The binder covers a mostly helical surface near the N terminus of an acyltransferase from Vibrio vulnificus. Aromatic and aliphatic side chains line this surface, interspersed with arginines and lysines, and loop residues border it. The binder is a minibinder of 63 residues with three helices.

Target sequence: MISYSRYRRFKLALYKRLFRVLFSNSFGKYDTSVCIEKPDIIDGEKYIHIESNVFIAKGCWLSAISTLYEDKTPYVHIDQSVYIGRYFHLASINKVEIGKGCMIGDNVLLTDHNHTNPIDSKLRTAPLVSNGPVSIGSETWLGDKVVVISSTIGKGCIIAAGSVVTKDIPDYSIAAGVPAKVIKRIDGQTN

Starting binder sequence: SRELTPDEFRELAQTLLDQFVAALGGVSDEDYQAGQNLVDAIKADFDNSGMTPLEYIDWFIAQ

Modelled complex:
């Protein structure tokens, strides 16, 4: 008979091809080398562009929502050779870009928006607003459970697990904390 | 210790398609046919390969 491990690997290999055959044409771009493993929710595929050799592990929630706020259409770009861990959540009404060769841990959230201030409205009905795009520079490593909100992280960065990034991080930096702060420059340059 | 038979391999591939579709809550007839075309191509490739089922599975995983 077949071992459980061989069965599981065959199933995953078949399912990535079935997903591509049925759904890849609904994306803005979906390179044939892309592997998305058992996604949970994908909304707004036409605004999502995925380059070659991208891997997204199981359970992702990708949302690119066109809103009435300033008639914006979102743009999501995942550049080549990006590895994304399990249970990834990307929520865009504006722009989210992930640079070439990034490594993204499990349970990471990237979001370019919030609800507006609830003082004048109930939270569930408050309009969405973007305070700016999310941009992750090339060759950056996001640890598990990192949250990035409307911020630019430079190239070659390391963001410690569990950090919440709410402000821009310069190139070649190690950042940590809630909110994340630069704790070291990797290339010897001053912040 | 019995090895997987060719018929058991073909049934495995068919079952996996049906499970994939069921997990989506069903699909249109056109989409099901596209999935079935892929599975039929895989069955034909296996039949022409000269491999045992387990050899073909290992080769398929490596692609």
């Amino acid at each position: 008979m077949i071992s459980y491990s061989r069965y599981r690997r065959f199933k995953l290999a078949l399912y990535k091809r079935l997903f591509r055959v049925l759904f890849s044409n609904s994306f803005g771009k979906y390179d044939t080398s892309v592997c998305i493993e058992k996604p949970d929710i994908i909304d707004g595929e036409k605004y999502i562009h995925i380059e070659s050799n991208v891997f997204i592990a199981k359970g992702c929630w990708l949302s690119a929502i066109s809103t009435l706020y300033e008639d914006k259409t979102p743009y999501v770009h995942i550049d080549q050779s990006v590895y994304i861990g399990r249970y990834f959540h990307l929520a865009s009404i504006n722009k989210v870009e992930i640079g070439k060769g990034c490594m993204i841990g499990d349970n990471v959230l990237l979001t370019d928006h919030n609800h507006t201030n609830p003082i004048d409205s109930k939270l569930r009905t408050a309009p969405l607003v973007s305070n700016g795009p999310v941009s992750i520079g090339s060759e950056t490593w996001l640890g598990d459970k990192v949250v990035v909100i409307s911020s630019t992280i430079g190239k070659g960065c390391i963001i410690a697990a569990g950090s919440v990034v709410t402000k821009d991080i310069p190139d070649y930096s190690i950042a940590a904390g809630v909110p994340a702060k630069v704790i070291k420059r990797i290339d010897g340059q001053t912040n | 210790s019995r090895e997987l038979t060719p018929d058991e391999f073909r049934e495995l591939a068919q079952t996996l398609l049906d499970q994939f579709v069921a997990a989506l809550g069903g699909v249109s007839d056109e989409d099901y046919q596209a999935g079935q075309n892929l599975v039929d191509a895989i069955k034909a490739d296996f039949d022409n390969s000269g491999m045992t089922p387990l050899e073909y599975i290992d080769w398929f995983i490596a692609q």

All structures and changes in binding described here come from computation, with nothing measured in the laboratory.

At the outset, the binder's first helix runs along the target from Y7 to F23. Its second helix meets target R17 and L18, and its third lies against target R6, R9, F10, A13, L14 and R17. Each new design carries one mutation in the binder and is compared with the working design, the best one found up to that point.

Predicted binding strength for the A23Y design seems higher than for the starting design. Alanine at this position in the first helix makes no lasting contact with the target, whereas tyrosine reaches the target's loop residue K38. A lysine has a long hydrocarbon stem that can lie against an aromatic ring, so the gain probably comes from covering surface that alanine is too short to reach. A23Y is carried forward in the working design.

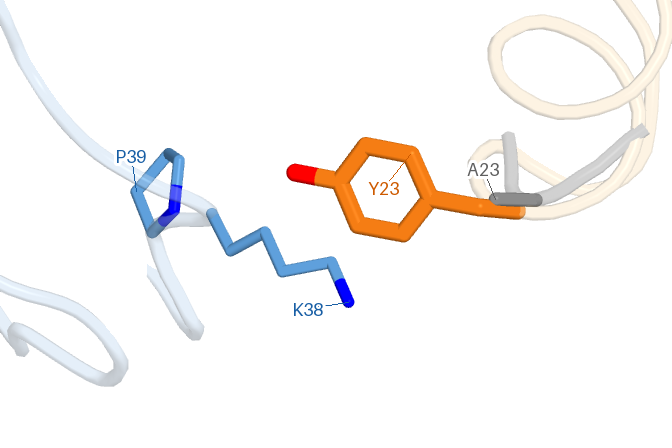
A23Y beside target K38 and P39, with the old side chain in gray, the new one in orange and the target's residues in blue. Dashes in these pictures mark polar contacts in a single prediction; only those that persist from model to model count as bonds in the text.

In silico, the affinity of the A34K design is on par with that of the working design. Alanine in the second helix only grazes target V21 and L22, and lysine does the same. The added length and charge apparently find no partner, and A34 stays.

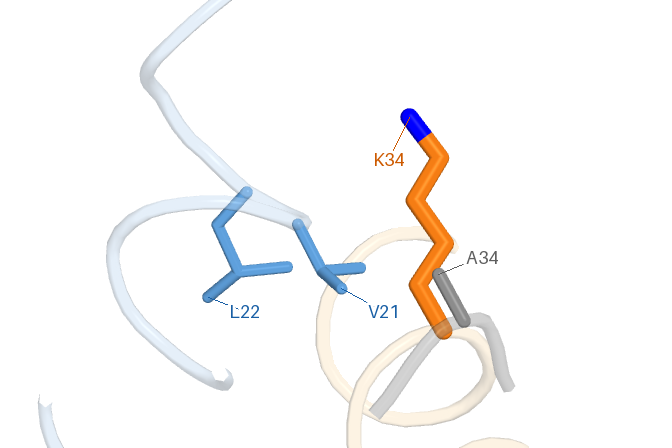
A34K with target V21 and L22.

Against the target, the F60W design is predicted to perform worse than the working design. Phenylalanine in the third helix nestles among target F10, A13, L14 and R17. Tryptophan keeps the first three contacts but loses R17, while binder D58 gains packing against target R6. The larger double ring may fit this spot less comfortably, and the mutation is dropped.

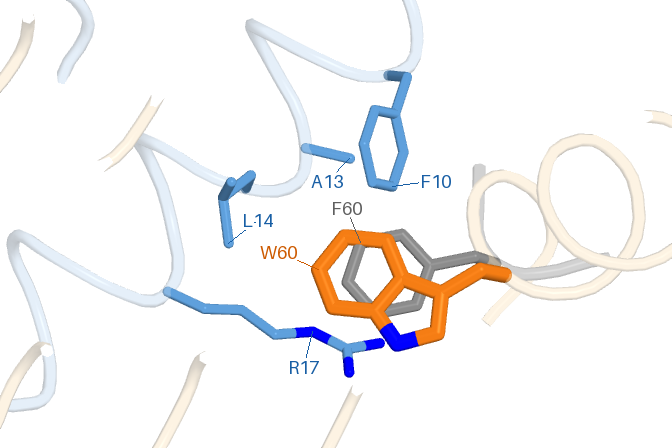
F60W among target F10, A13, L14 and R17.

With F20L applied, modelled binding is greatly reduced. Binder F20, in the first helix, rests against target Y15, L18 and F19 and shares a backbone hydrogen bond with Y15. Leucine still touches Y15 and L18 but loses both F19 and the hydrogen bond, and binder D31 loses its contact with target L22. Although just as nonpolar, leucine seems too small to span the patch that the ring covers. F20 is retained.

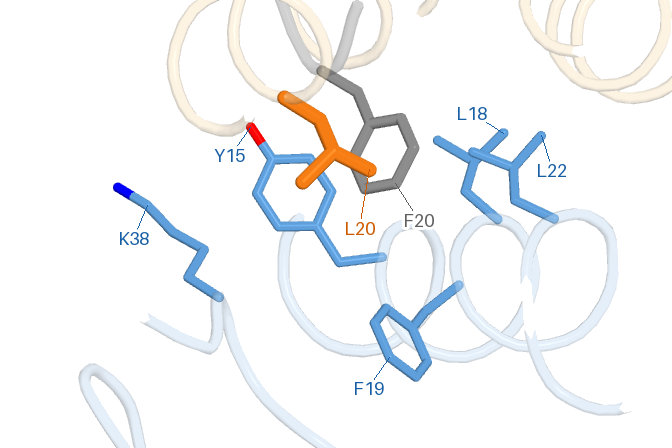
F20L with target Y15, L18, F19, L22 and K38.

Evaluated by computation, Y23K hurts binding. The binder's tyrosine lies against target K38, but lysine, like the original alanine, forms no persistent contact. Length alone is evidently not enough, and a positive charge is a poor match for a neighboring lysine. The tyrosine remains.

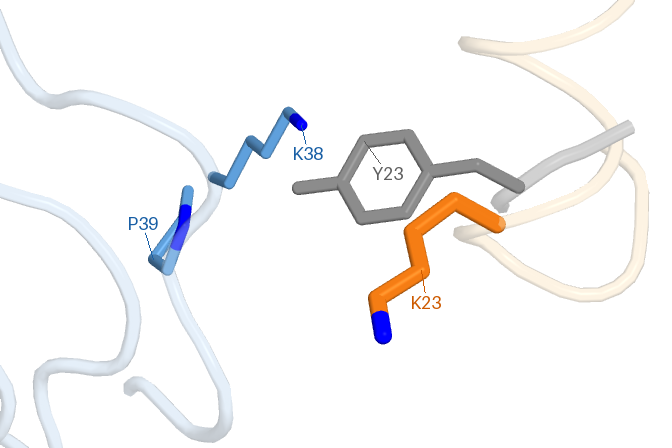
Y23K near target K38 and P39.

Compared with the working design, L24N is predicted to bind more weakly. Leucine in the first helix leans on target F23, and asparagine does too. Elsewhere, binder F20 gains a contact with that same target residue, and binder L16 loses its backbone hydrogen bond to target Y15. A polar amide is probably a poorer partner for a phenyl ring than leucine is, because it gives up favorable contact with water. L24 is kept.

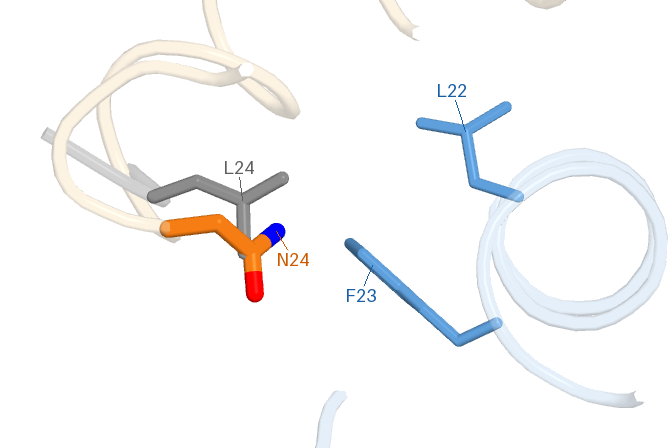
L24N with target L22 and F23.

Computed binding strength for the E8D design seems level with that of the working design. Neither acidic side chain holds a contact with the target from this position in the first helix. Binder L4 picks up a contact with target M1, without evident benefit, and the working design is unchanged.

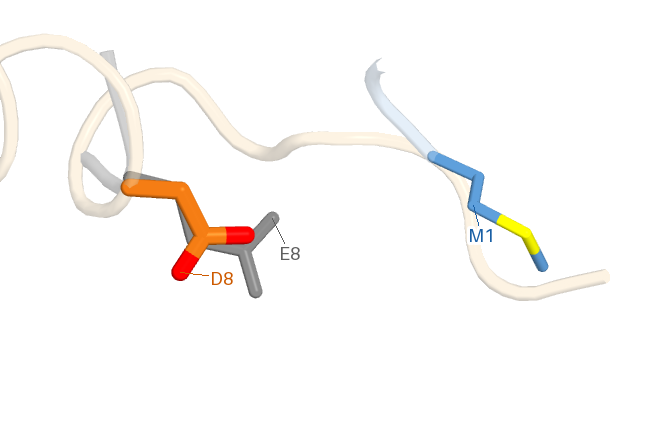
E8D shown with target M1.

In silico, the affinity of L54A matches that of the working design. Leucine in the third helix touches target I2, while alanine gives up that contact and merely brushes target R6. The contact with I2, in the target's terminal loop, therefore appears to contribute little. With nothing gained, L54 stays.

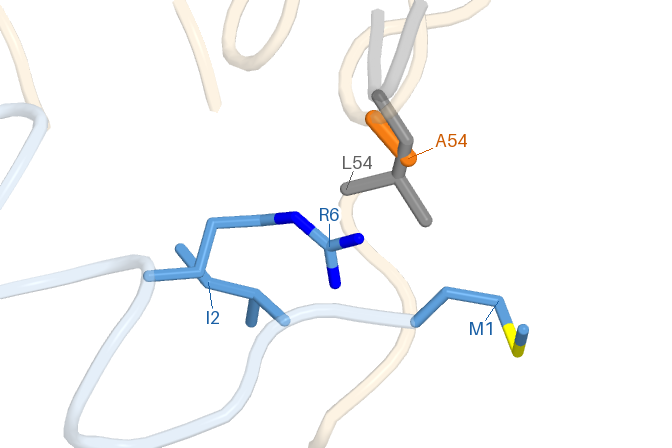
L54A near target M1, I2 and R6.

Against the target, the L16Y design is expected to perform about as well as the working design. Leucine in the first helix touches target Y7, F10, K11, L14 and Y15, with a backbone hydrogen bond to Y15. Tyrosine keeps K11, L14 and Y15 and adds L18, but loses Y7, F10 and the hydrogen bond.

The change also spreads to other binder residues. L17 leaves target L18, F20 trades its hydrogen bond to target Y15 for contact with target L22, and D58 gains packing on target R6. These gains and losses may roughly cancel, and the mutation is not adopted.

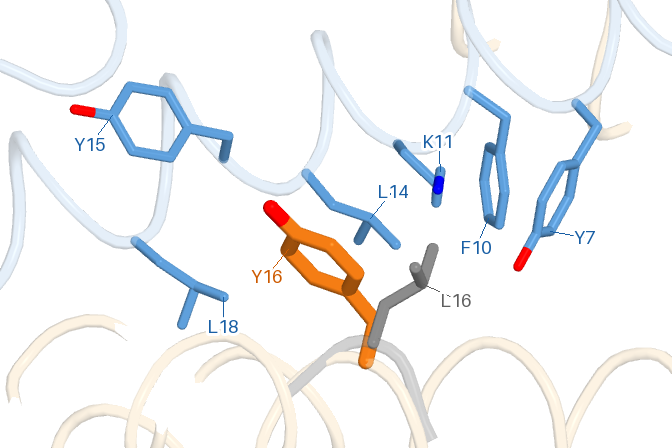
L16Y among target Y7, F10, K11, L14, Y15 and L18.

With L24R applied, predicted binding falls sharply. Arginine touches target F23 just as leucine does, and binder F20 even adds contacts with target L22 and F23, so the contacts alone do not explain the loss. Taken with L24N, the result suggests that this position needs a nonpolar side chain and tolerates a bulky charged one especially poorly. L24 again remains.

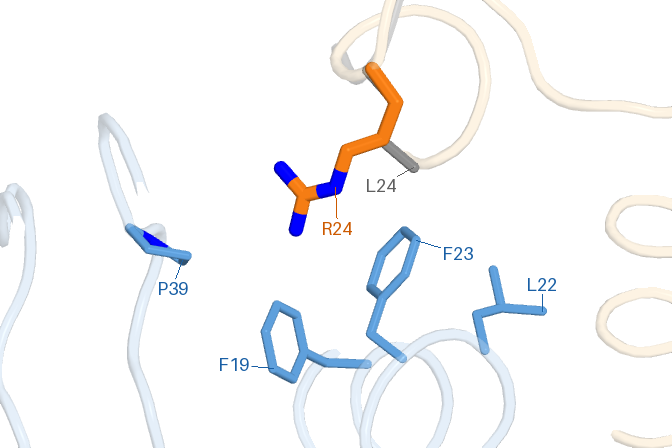
L24R with target F19, L22, F23 and P39.

In the computed evaluation, G35L helps binding. Glycine in the second helix has no side chain and scarcely reaches target L18 and L22. Leucine settles against both and against target V21, although binder L16 loses its packing on target Y15. The likely explanation is that leucine fills a gap over three aliphatic side chains and shields them from water. It also favors a helix more than glycine does, which may contribute. G35L joins A23Y in the working design.

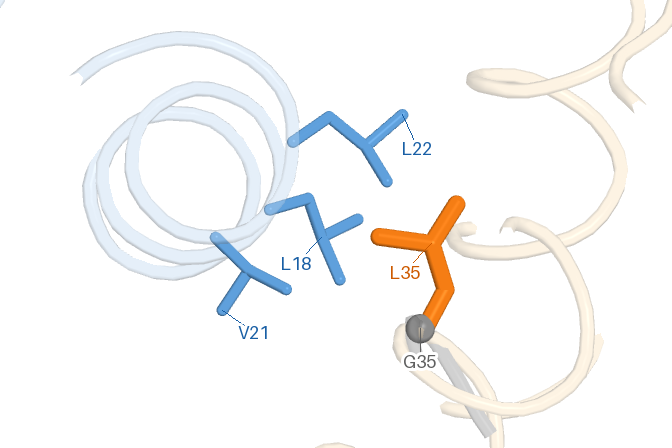
G35L with target L18, V21 and L22.

Set beside this working design, F60Q is equivalent in predicted binding. Of the phenylalanine's contacts with target F10, A13, L14 and R17, glutamine keeps only the packing on F10, but it forms a hydrogen bond to R17. Binder I42 also comes to rest against that arginine. These new interactions may compensate for the missing ring. Both phenylalanine and glutamine engage R17, whereas the less successful tryptophan does not, which hints that this contact matters. F60 is kept.

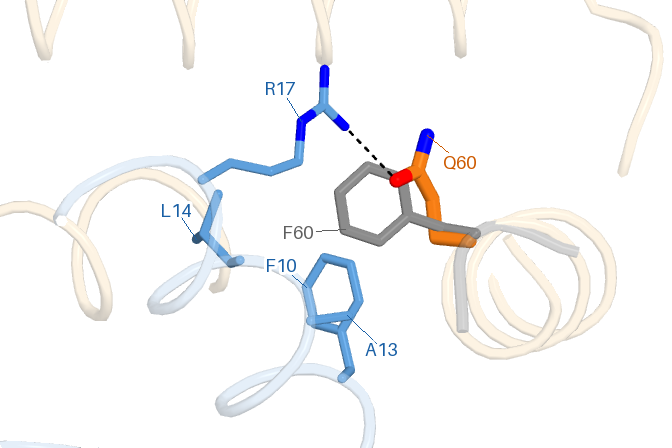
F60Q among target F10, A13, L14 and R17.

Predicted binding strength for the L12F design appears level with that of the working design. Leucine and phenylalanine both lie against target Y7 and F10 from the first helix, and with the larger residue in place, binder L16 loses contact with target Y7. The ring reaches no new partner, so either nonpolar side chain seems to serve. L12 stays.

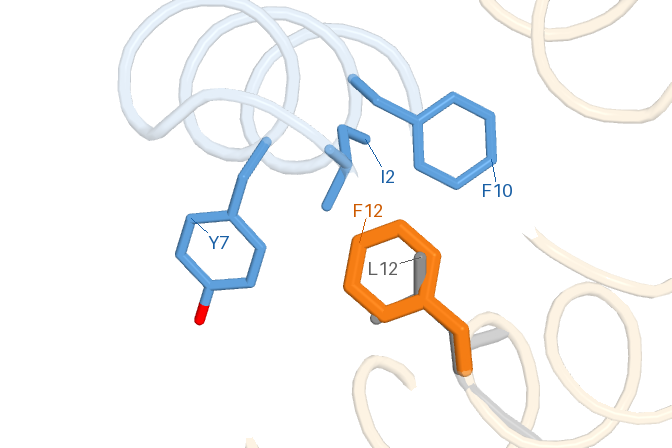
L12F with target I2, Y7 and F10.

In silico, the affinity of the F20M design declines relative to the working design. Methionine preserves the packing on target Y15, L18 and F19 but lacks the backbone hydrogen bond to Y15. Reaching the same neighbors is evidently insufficient. A flexible chain probably cannot match the broad, rigid face that phenylalanine presents to the target's aromatic rings, and the mutation is set aside.

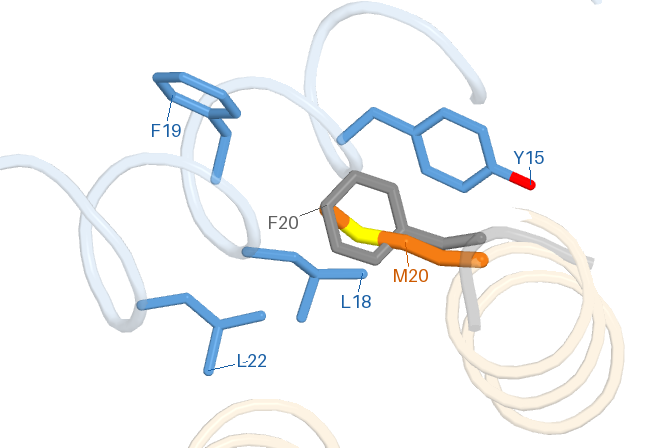
F20M with target Y15, L18, F19 and L22.

Against the target, F20L, now made in the presence of G35L, is predicted to perform worse than the working design. Leucine again touches target Y15 and L18 and misses F19. This time the backbone hydrogen bond to Y15 survives, and binder Y23 gains a hydrogen bond to the backbone of target K38. Since leucine falls short with or without the bond to Y15, and methionine falls short despite reaching F19, the aromatic ring itself is the likeliest common factor. F20 is retained.

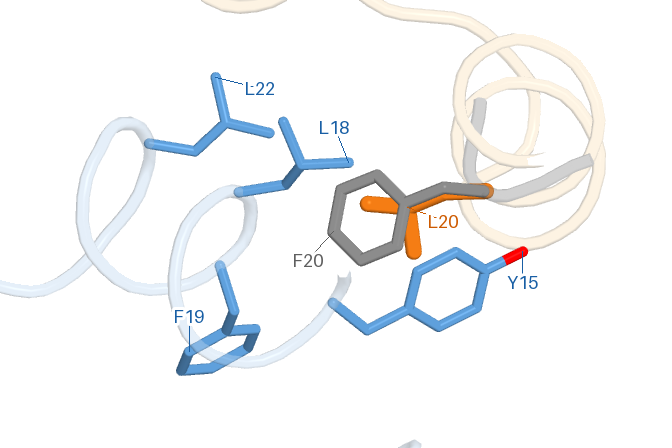
F20L in the G35L background, with target Y15, L18, F19 and L22.

The best design overall is A23Y+G35L. It is predicted to bind far better than the starting design, and its interface is modelled with confidence.

Final binder sequence: SRELTPDEFRELAQTLLDQFVAYLGGVSDEDYQALQNLVDAIKADFDNSGMTPLEYIDWFIAQ

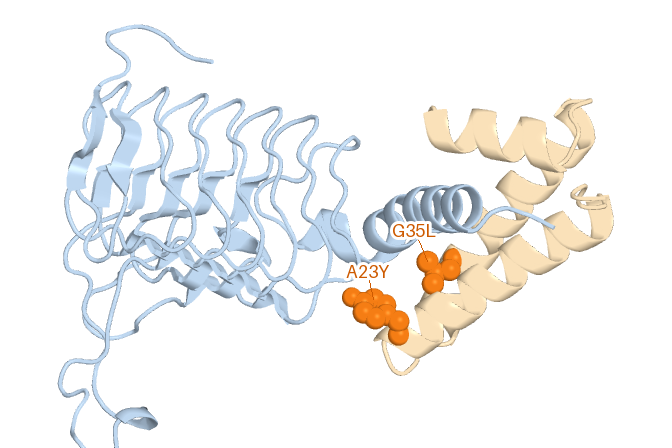
The final complex, with the target in pale blue, the binder in pale orange and the side chains that differ from the start as orange spheres.

For this target, the predictions favor broad nonpolar coverage of the helical surface. The binder does best with phenylalanine at position 20 against target Y15, L18 and F19, leucine at 24 against target F23, and leucine at 35 over target L18, V21 and L22. Tyrosine at 23 extends the interface to the target's loop, where in the final model it packs on K38 and forms a hydrogen bond to the backbone of P39.

There is more latitude elsewhere in the binder. Position 12 accepts leucine or phenylalanine, 16 leucine or tyrosine, and 60 phenylalanine or glutamine, while the changes tried at 8, 34 and 54 make little difference. Binder F9, I57 and I61 around target F10, and the salt bridge from binder D58 to target R6, appear in both the starting and final models but are untested. The predictions argue against leucine or methionine at 20, lysine at 23, polar or charged side chains at 24, and tryptophan at 60.